# A nanobody against an AraC family transcriptional regulator

The surface this nanobody covers is mostly helical, with tyrosine and phenylalanine rings set among charged and polar side chains. It belongs to an AraC family transcriptional regulator from Bacillota, and the sequence here may be just one domain of that protein.

Target: MLRCFKNITGQSPFEYLKNYRLRNTAYMIKNTSDSINAICGLCGFDDHSYFSKAFKEAYGCSPRDFRK

Starting nanobody: QVQLVETGGGLVQTGGSLRLSCKASGRDVGRFSMGWFRQAPGKERDFVAKISSSGSSTTYADSVKGRFTISRDNASNMVYLLMNNLKPEDTAVYYCAATWDMKTDLVYAEFFDYWGQGTQVTVSS

Backbone model:
Amino acid sequence: MLRCFKNITGQSPFEYLKNYRLRNTAYMIKNTSDSINAICGLCGFDDHSYFSKAFKEAYGCSPRDFRK
Amino acid sequence: QVQLVETGGGLVQTGGSLRLSCKASGRDVGRFSMGWFRQAPGKERDFVAKISSSGSSTTYADSVKGRFTISRDNASNMVYLLMNNLKPEDTAVYYCAATWDMKTDLVYAEFFDYWGQGTQVTVSS
């Protein structure tokens, strides 16, 4: 289980998990050749449209553009 | 491919100052948030400070606020930690760490993908 949350913004456990999954996708996008759709599912996102929107909000660009 | 190398550690007296440096090299290093963590003997790595990729946003652990300053020079891909008014409890191995810049302020070690080897800071009484 994760250590005690230390979060300046008061982030909920749900938001923590979402951001951790997004970080995992960003790592895989940059370090593997797996498709964006495969990475989405492997990292725990079951809705590709939701994933793309959340990723863009977190990283400022689409997953596809992030890979470039 | 991504490498982080810390320098500037050493022995310093209580109340003294020290500046740590971290050289980042590799692809896309200008897009990283950079941070400093520290690990004292018998303890887990603790967050010290984080700076966004642009340098516009900084975050500090409560225990170092007002004493430590994180900064970066993106032209040289250097990150610095200026440590003033050092105390014996600041004694630790200090690690430079990096992760892709996110808009959310995340300060946990498990969110950082790349790590340096560490540099020892020892503050004598």

All structures and binding effects described here come from computation, and none is measured. Residues are numbered sequentially along each chain, without an antibody numbering scheme. Each step edits the binder and is compared with the template, the best design so far.

## CDR3 and the neighboring CDR2

What happens to the starting design with T59R in CDR2 and W100E in CDR3?

Prediction: the pair is very harmful. The binder's Trp100 lies against the target's Lys30, Tyr59 and Phe66, while its Thr59 has no lasting contact. The variant cannot be placed reliably on the target. Trading a broad ring for a small charged group on an aromatic patch is a plausible cause, though T59R may contribute.

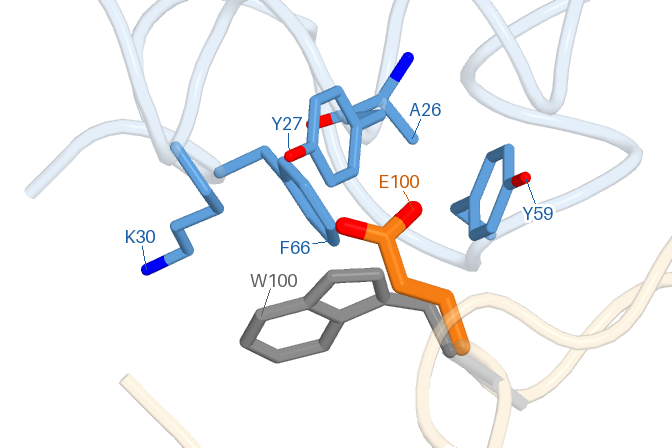
W100E, with the variant laid onto the earlier design's pose, shows the old side chain in gray, the new in orange, and target residues including Lys30, Tyr59 and Phe66 in blue. In every panel, a dashed line is a polar contact in that particular model; the text counts only contacts that most of the models share.

How does the binder respond to M102F and L106I, both in CDR3?

Prediction: together they do great harm. The binder's Met102 rests against the target's Asn19 and Tyr59, and its Leu106 only grazes Asn19. No dependable binding arrangement emerges after the edits. A rigid ring may not fit where flexible methionine does, but the two effects cannot be separated.

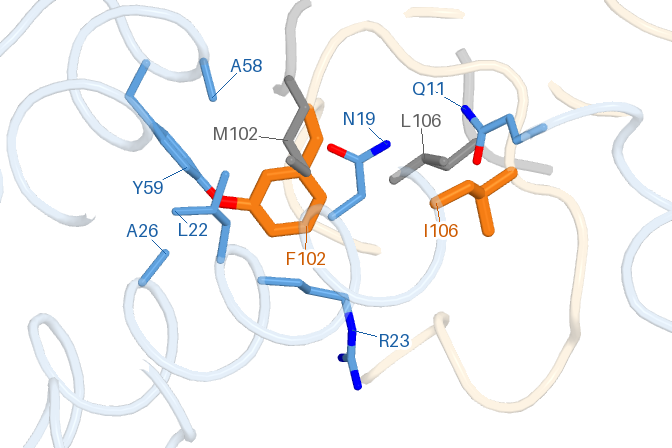
M102F and L106I are shown near target residues including Asn19, Arg23 and Tyr59.

What does T59I do alone?

Prediction: it is harmless, leaving the design about level. Where the binder's threonine makes no lasting contact, isoleucine reaches the target's Ile8. The two nonpolar side chains suit each other, yet the contact brings no evident advantage, and the edit is not kept.

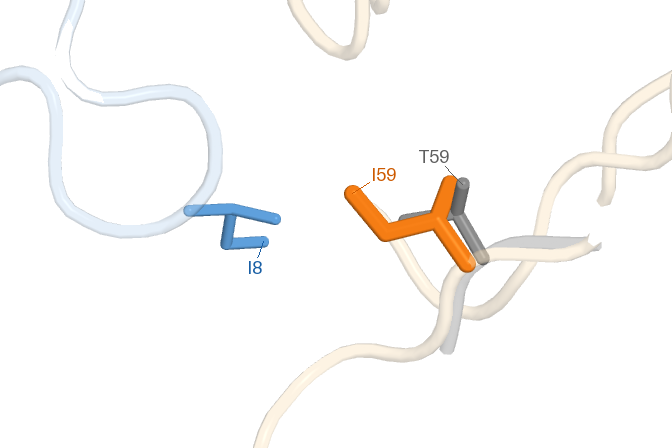
T59I is shown beside the target's Ile8.

What about two prolines in CDR3, D101P and L106P?

Prediction: this pair is helpful. The binder's Pro101 brushes the target's Ala58 and Tyr59 just as the aspartate does, and Pro106 gives up leucine's faint contact with Asn19. These contacts do not explain the gain. Proline restricts the backbone, so one or both edits may steady the loop in a suitable shape. Both enter the template.

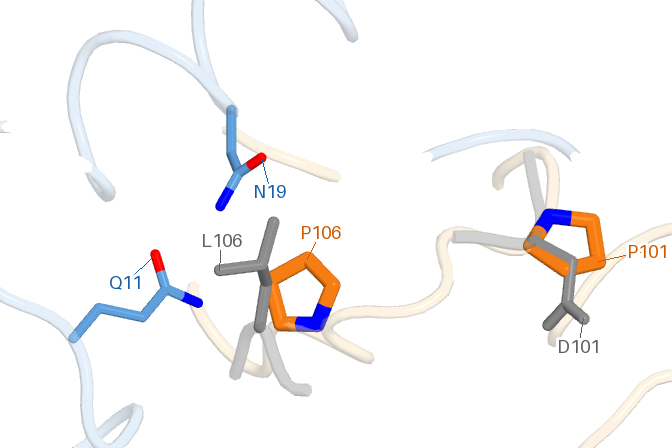
D101P and L106P are shown with the target's Gln11 and Asn19.

## CDR3 along the helix from target Tyr16 to Tyr27

How does this template take M102I with D113E?

Prediction: the combination is severely harmful. In the template, the binder's Met102 meets the target's Asn19 and Tyr59, while its Asp113 forms a salt bridge with Arg23 and leans on Tyr27. The variant's position on the target is uncertain. Isoleucine adds a branch near the backbone and glutamate lengthens the acid, and either could disturb a close fit.

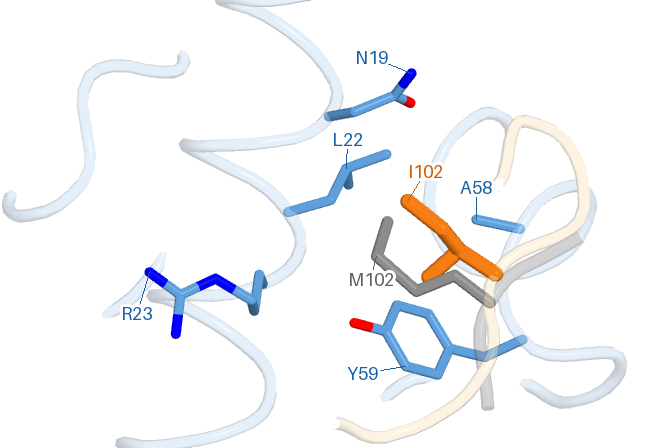
M102I is shown among target residues including Asn19, Leu22 and Tyr59.

What follows from K103R and F111I?

Prediction: great harm results. The binder's Lys103 lies against the target's Ala58, and their backbones share a hydrogen bond. Its Phe111 nestles among the target's Tyr16, Asn19, Tyr20 and Arg23. No trustworthy complex is found for the variant. Arginine preserves the charge, whereas isoleucine lacks the flat ring, which makes F111I the likelier culprit without proving it.

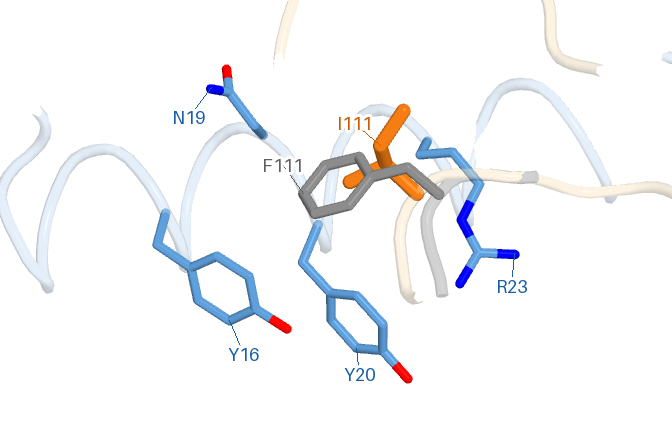
F111I is shown with the target's Tyr16, Asn19, Tyr20 and Arg23.

What is the effect of D113E by itself?

Prediction: it is very harmful. The binder's Asp113 pairs with the target's Arg23 beside Tyr27, but with glutamate the nanobody has no reliable placement. The charge is unchanged, so side-chain length probably matters. This edit alone could account for the earlier loss with M102I, leaving the effect of that isoleucine unknown.

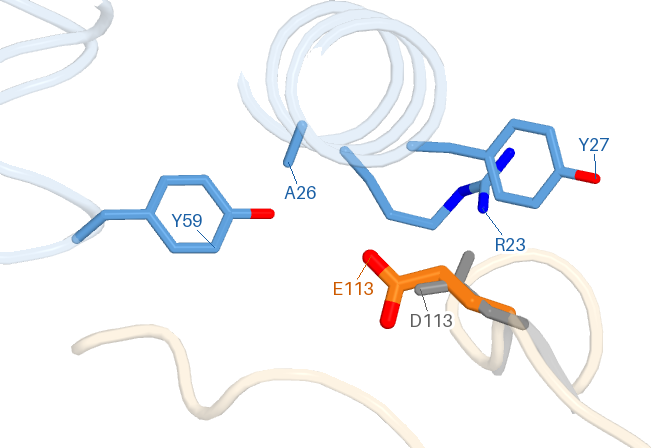
D113E is shown near target residues including Arg23 and Tyr27.

How do W100Q and E110D fare together?

Prediction: they are strongly harmful. The binder's Trp100 covers the target's Lys30, Tyr59 and Phe66. Its Glu110 hydrogen-bonds to the target's Tyr16, touches that ring and Tyr20, and bonds through its backbone to Arg23. The variant's binding geometry is unresolved. Glutamine offers much less nonpolar surface than tryptophan, and aspartate may be too short to reach Tyr16, so both edits are suspects.

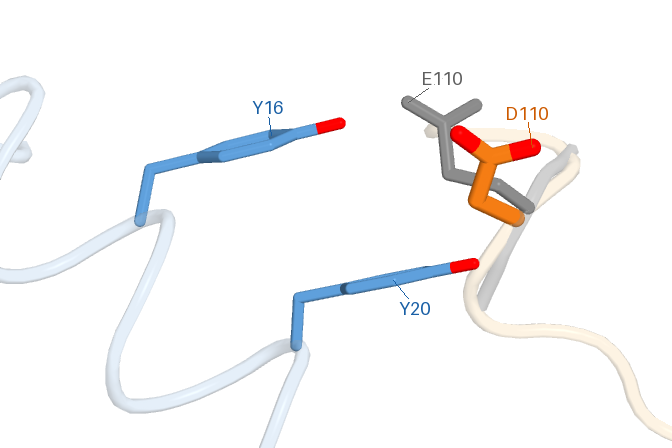
E110D, with the variant laid onto the earlier design's pose, is shown by the target's Tyr16 and Tyr20.

What if K103R is paired with F111M?

Prediction: this pairing is harmful. The binder's Arg103 preserves lysine's contact and backbone hydrogen bond with the target's Ala58. Its Met111 still touches the target's Tyr20 and Arg23 but loses Tyr16 and Asn19. The binder's Met102 picks up the target's Leu22, which does not make up the difference. The contacts suggest that methionine fills only part of the ring's space, although K103R is not tested alone.

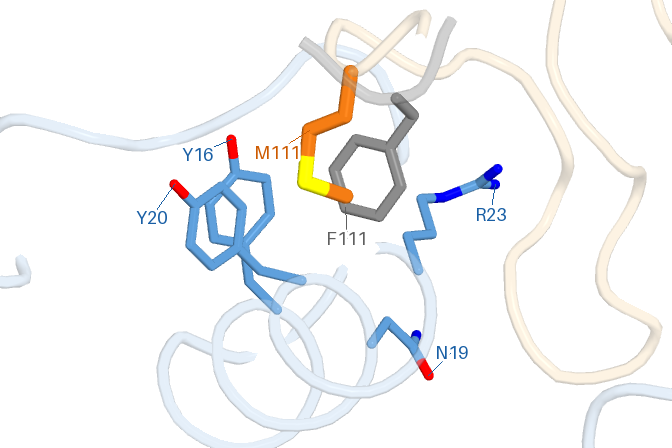
F111M is shown with the target's Tyr16, Asn19, Tyr20 and Arg23.

Where does the single edit E110M leave the design?

Prediction: the edit is harmful. The binder's Met110 keeps glutamate's contacts with the target's Tyr16 and Tyr20, along with the backbone bond to Arg23. What disappears is the hydrogen bond to Tyr16. A carboxylate is a good partner for a tyrosine hydroxyl, and a nonpolar chain of similar reach apparently cannot replace it.

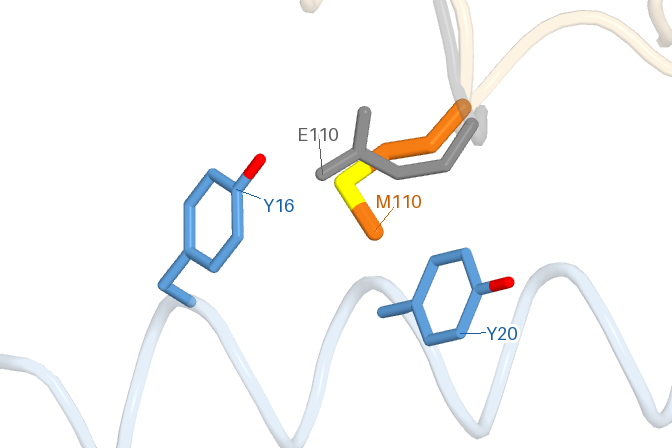
E110M is shown beside the target's Tyr16 and Tyr20.

What comes of A109P with F111Y?

Prediction: the two together are harmful. Binder position 109 has no lasting target contact as either alanine or proline. The binder's Tyr111 retains the ring's contacts with the target's Tyr16, Asn19, Tyr20 and Arg23, and adds a hydrogen bond to the Tyr16 backbone. The contacts therefore leave the loss unexplained. Burying a hydroxyl may carry a cost, or the proline may strain the loop.

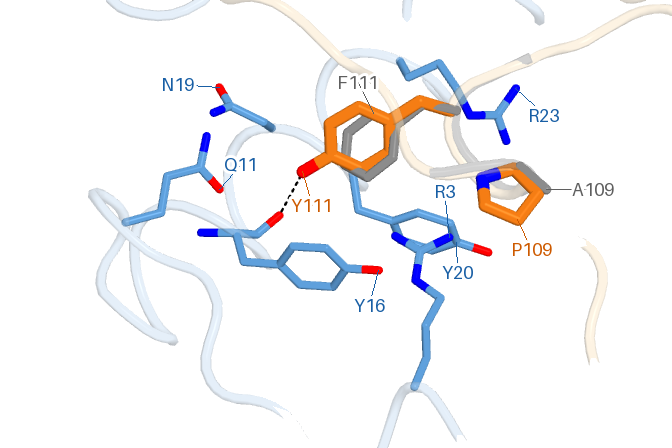
F111Y and A109P are shown near target residues including Tyr16, Asn19, Tyr20 and Arg23.

How about K103M together with F111L?

Prediction: the harm is large. These edits replace the binder's lysine next to the target's Ala58 and its ring between Tyr16 and Tyr20, and no convincing complex remains. Methionine removes a charge but could in principle keep the backbone bond to Ala58. Leucine removes the aromatic face. This step cannot apportion the loss between them.

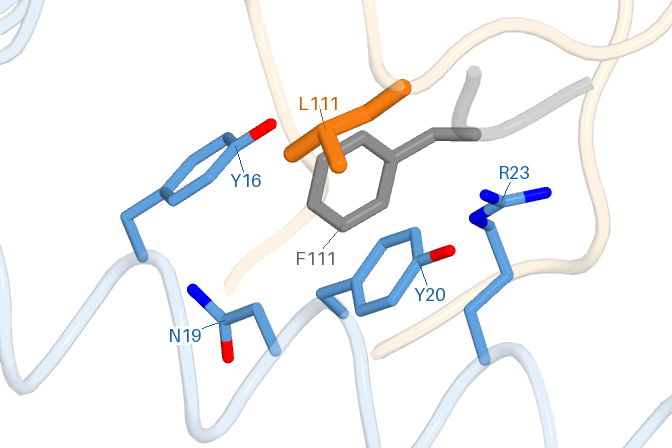
F111L is shown among the target's Tyr16, Asn19, Tyr20 and Arg23.

What does D113V do to the template?

Prediction: it is severely harmful. Valine is close in size to the binder's Asp113 but cannot form its salt bridge with the target's Arg23, and the variant has no well-defined placement. Taken with D113E, this suggests that the site beside the target's Arg23 and Tyr27 needs both a negative charge and a short side chain.

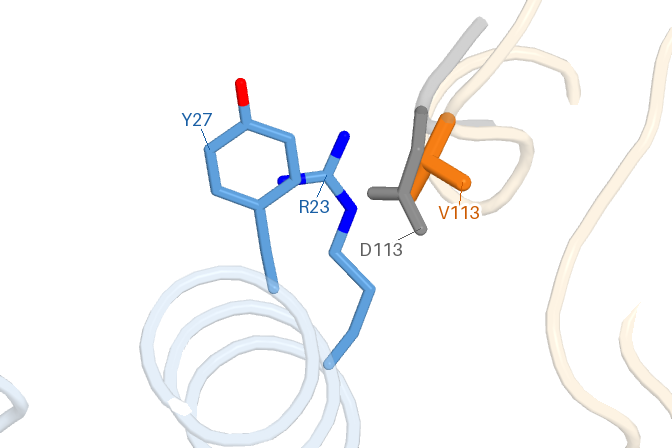
D113V is shown with the target's Arg23 and Tyr27.

And F111L with no accompanying edit?

Prediction: great harm follows. With leucine in place of the binder's ring among the target's Tyr16, Asn19, Tyr20 and Arg23, the complex cannot be modelled reliably. Leucine is hydrophobic too, so this site probably depends on the breadth and flat shape of phenylalanine. K103M is not needed to explain the earlier loss.

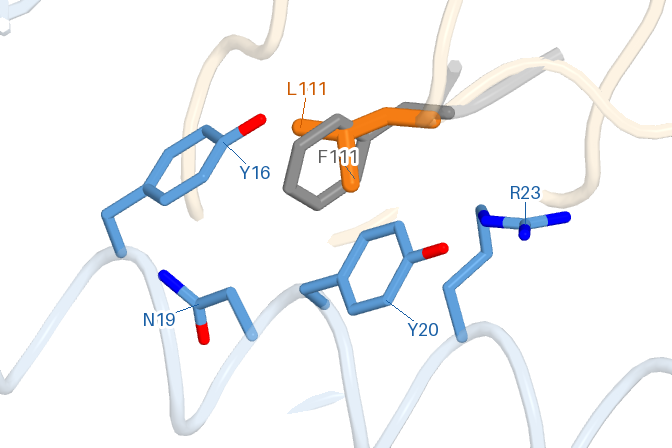
F111L is shown against the target's Tyr16, Asn19, Tyr20 and Arg23.

What happens when the adjacent edits E110I and F111T are combined?

Prediction: they are very harmful. The binder gives up both the acid that bonds to the target's Tyr16 and the ring beside it, and its placement becomes uncertain. Neither branched replacement offers a carboxylate or an aromatic face. The result agrees with the single edits at these positions, though each edit's share is unknown.

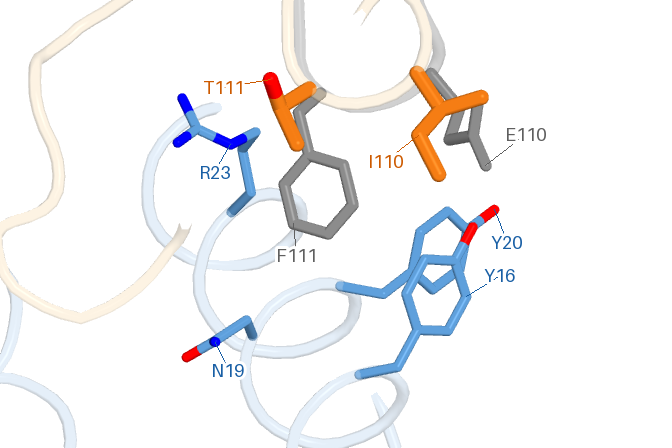
F111T and E110I are shown with the target's Tyr16, Asn19, Tyr20 and Arg23.

## The margins of the interface, in CDR3, CDR1 and CDR2

What do T99I and T104S in CDR3 bring?

Prediction: the pair is helpful. Binder position 99 has no lasting target contact before or after. The binder's Thr104 skims the target's Gln11 and Asn19, while Ser104 skims only Asn19.

The larger changes lie elsewhere. The binder's Lys103 gains a salt bridge with the target's Glu57, and the backbones of its Phe111 and Phe112 gain hydrogen bonds to the target's Arg23. Meanwhile the binder's Glu110 loses its backbone bond to Arg23, and its Trp100 loses contact with the target's Tyr59. The loop seems to settle differently, though neither edit can be credited alone. Both are carried forward.

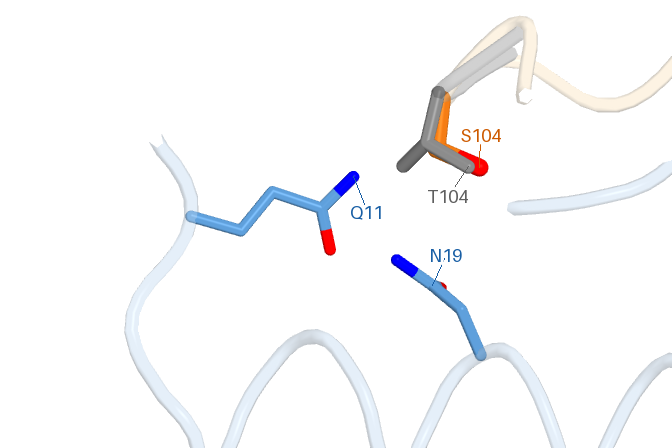
T104S is shown near the target's Gln11 and Asn19.

What is the effect of F32L in CDR1?

Prediction: it is helpful. Neither side chain holds a contact with the target, so the effect appears indirect. The binder's Asp28 regains the salt bridge it makes with the target's Lys30 in the starting design. The binder's Met102 also gains contact with the target's Arg23, and its Tyr114 with Asn31. The smaller leucine may let the loops sit more comfortably. It joins the template.

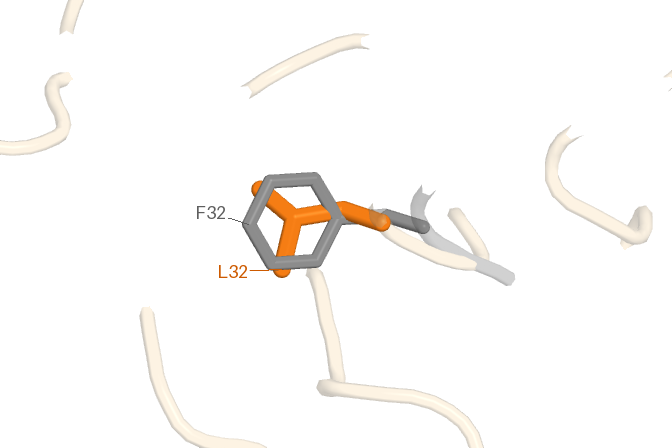
F32L is shown with no target residue close enough to be drawn.

How does the template respond to S56G in CDR2 and S104T in CDR3?

Prediction: the pair is harmless, with little change either way. Binder position 56 has no lasting target contact with either residue, and the restored Thr104 grazes the target's Asn19 as serine does. The binder's Met102 loses its contact with the target's Arg23 at no evident cost. This hints that T99I matters more than T104S in their shared gain, although S56G clouds the comparison. Neither edit is kept.

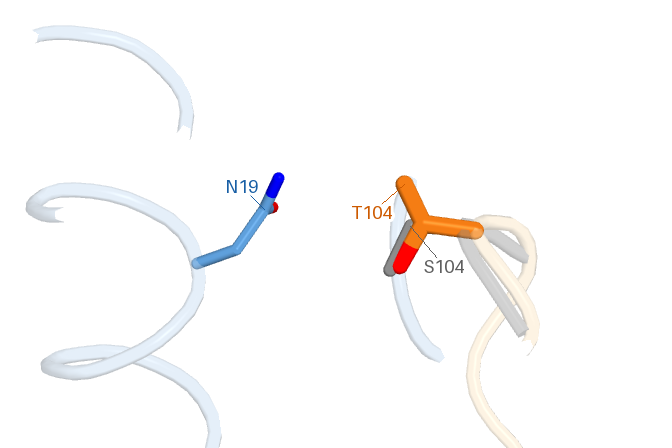
S104T is shown beside the target's Asn19.

## The whole interface

The best design carries F32L, T99I, D101P, T104S and L106P. It is predicted to be much better than the start, and its interface is modelled with confidence.

Final nanobody: QVQLVETGGGLVQTGGSLRLSCKASGRDVGRLSMGWFRQAPGKERDFVAKISSSGSSTTYADSVKGRFTISRDNASNMVYLLMNNLKPEDTAVYYCAAIWPMKSDPVYAEFFDYWGQGTQVTVSS

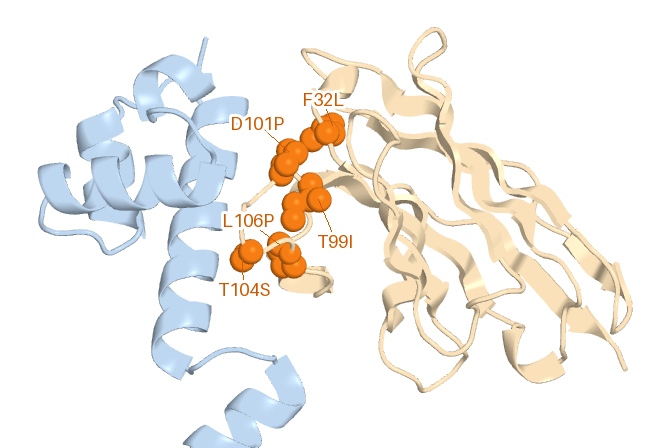
The final complex shows the target in pale blue and the binder in pale orange, with side chains that differ from the start as orange spheres.

The predictions favor a CDR3 that fits closely around the target's Arg23. The clearest preferences are phenylalanine at binder position 111, among the target's Tyr16, Asn19, Tyr20 and Arg23; aspartate at 113, paired with Arg23; and glutamate at 110, hydrogen-bonded to Tyr16.

They also support keeping the binder's broad Trp100 against the target's Lys30 and Phe66, its flexible Met102 by Asn19, Arg23 and Tyr59, and its positive Lys103 by Glu57 and Ala58, though these are only ever edited in pairs. The binder's Asp28, Tyr108 and Tyr114 add untested contacts with the target's Lys30, Thr9 and Tyr16, and Tyr27 and Asn31, respectively.

The changes to avoid are a nonaromatic residue at binder position 111, a longer or uncharged one at 113, and a nonpolar one at 110, and an added contact is no guarantee of a gain. The predictions favor keeping these anchors and tuning nearby residues that hardly touch the target, probably because those residues shape the loops that hold the anchors in place.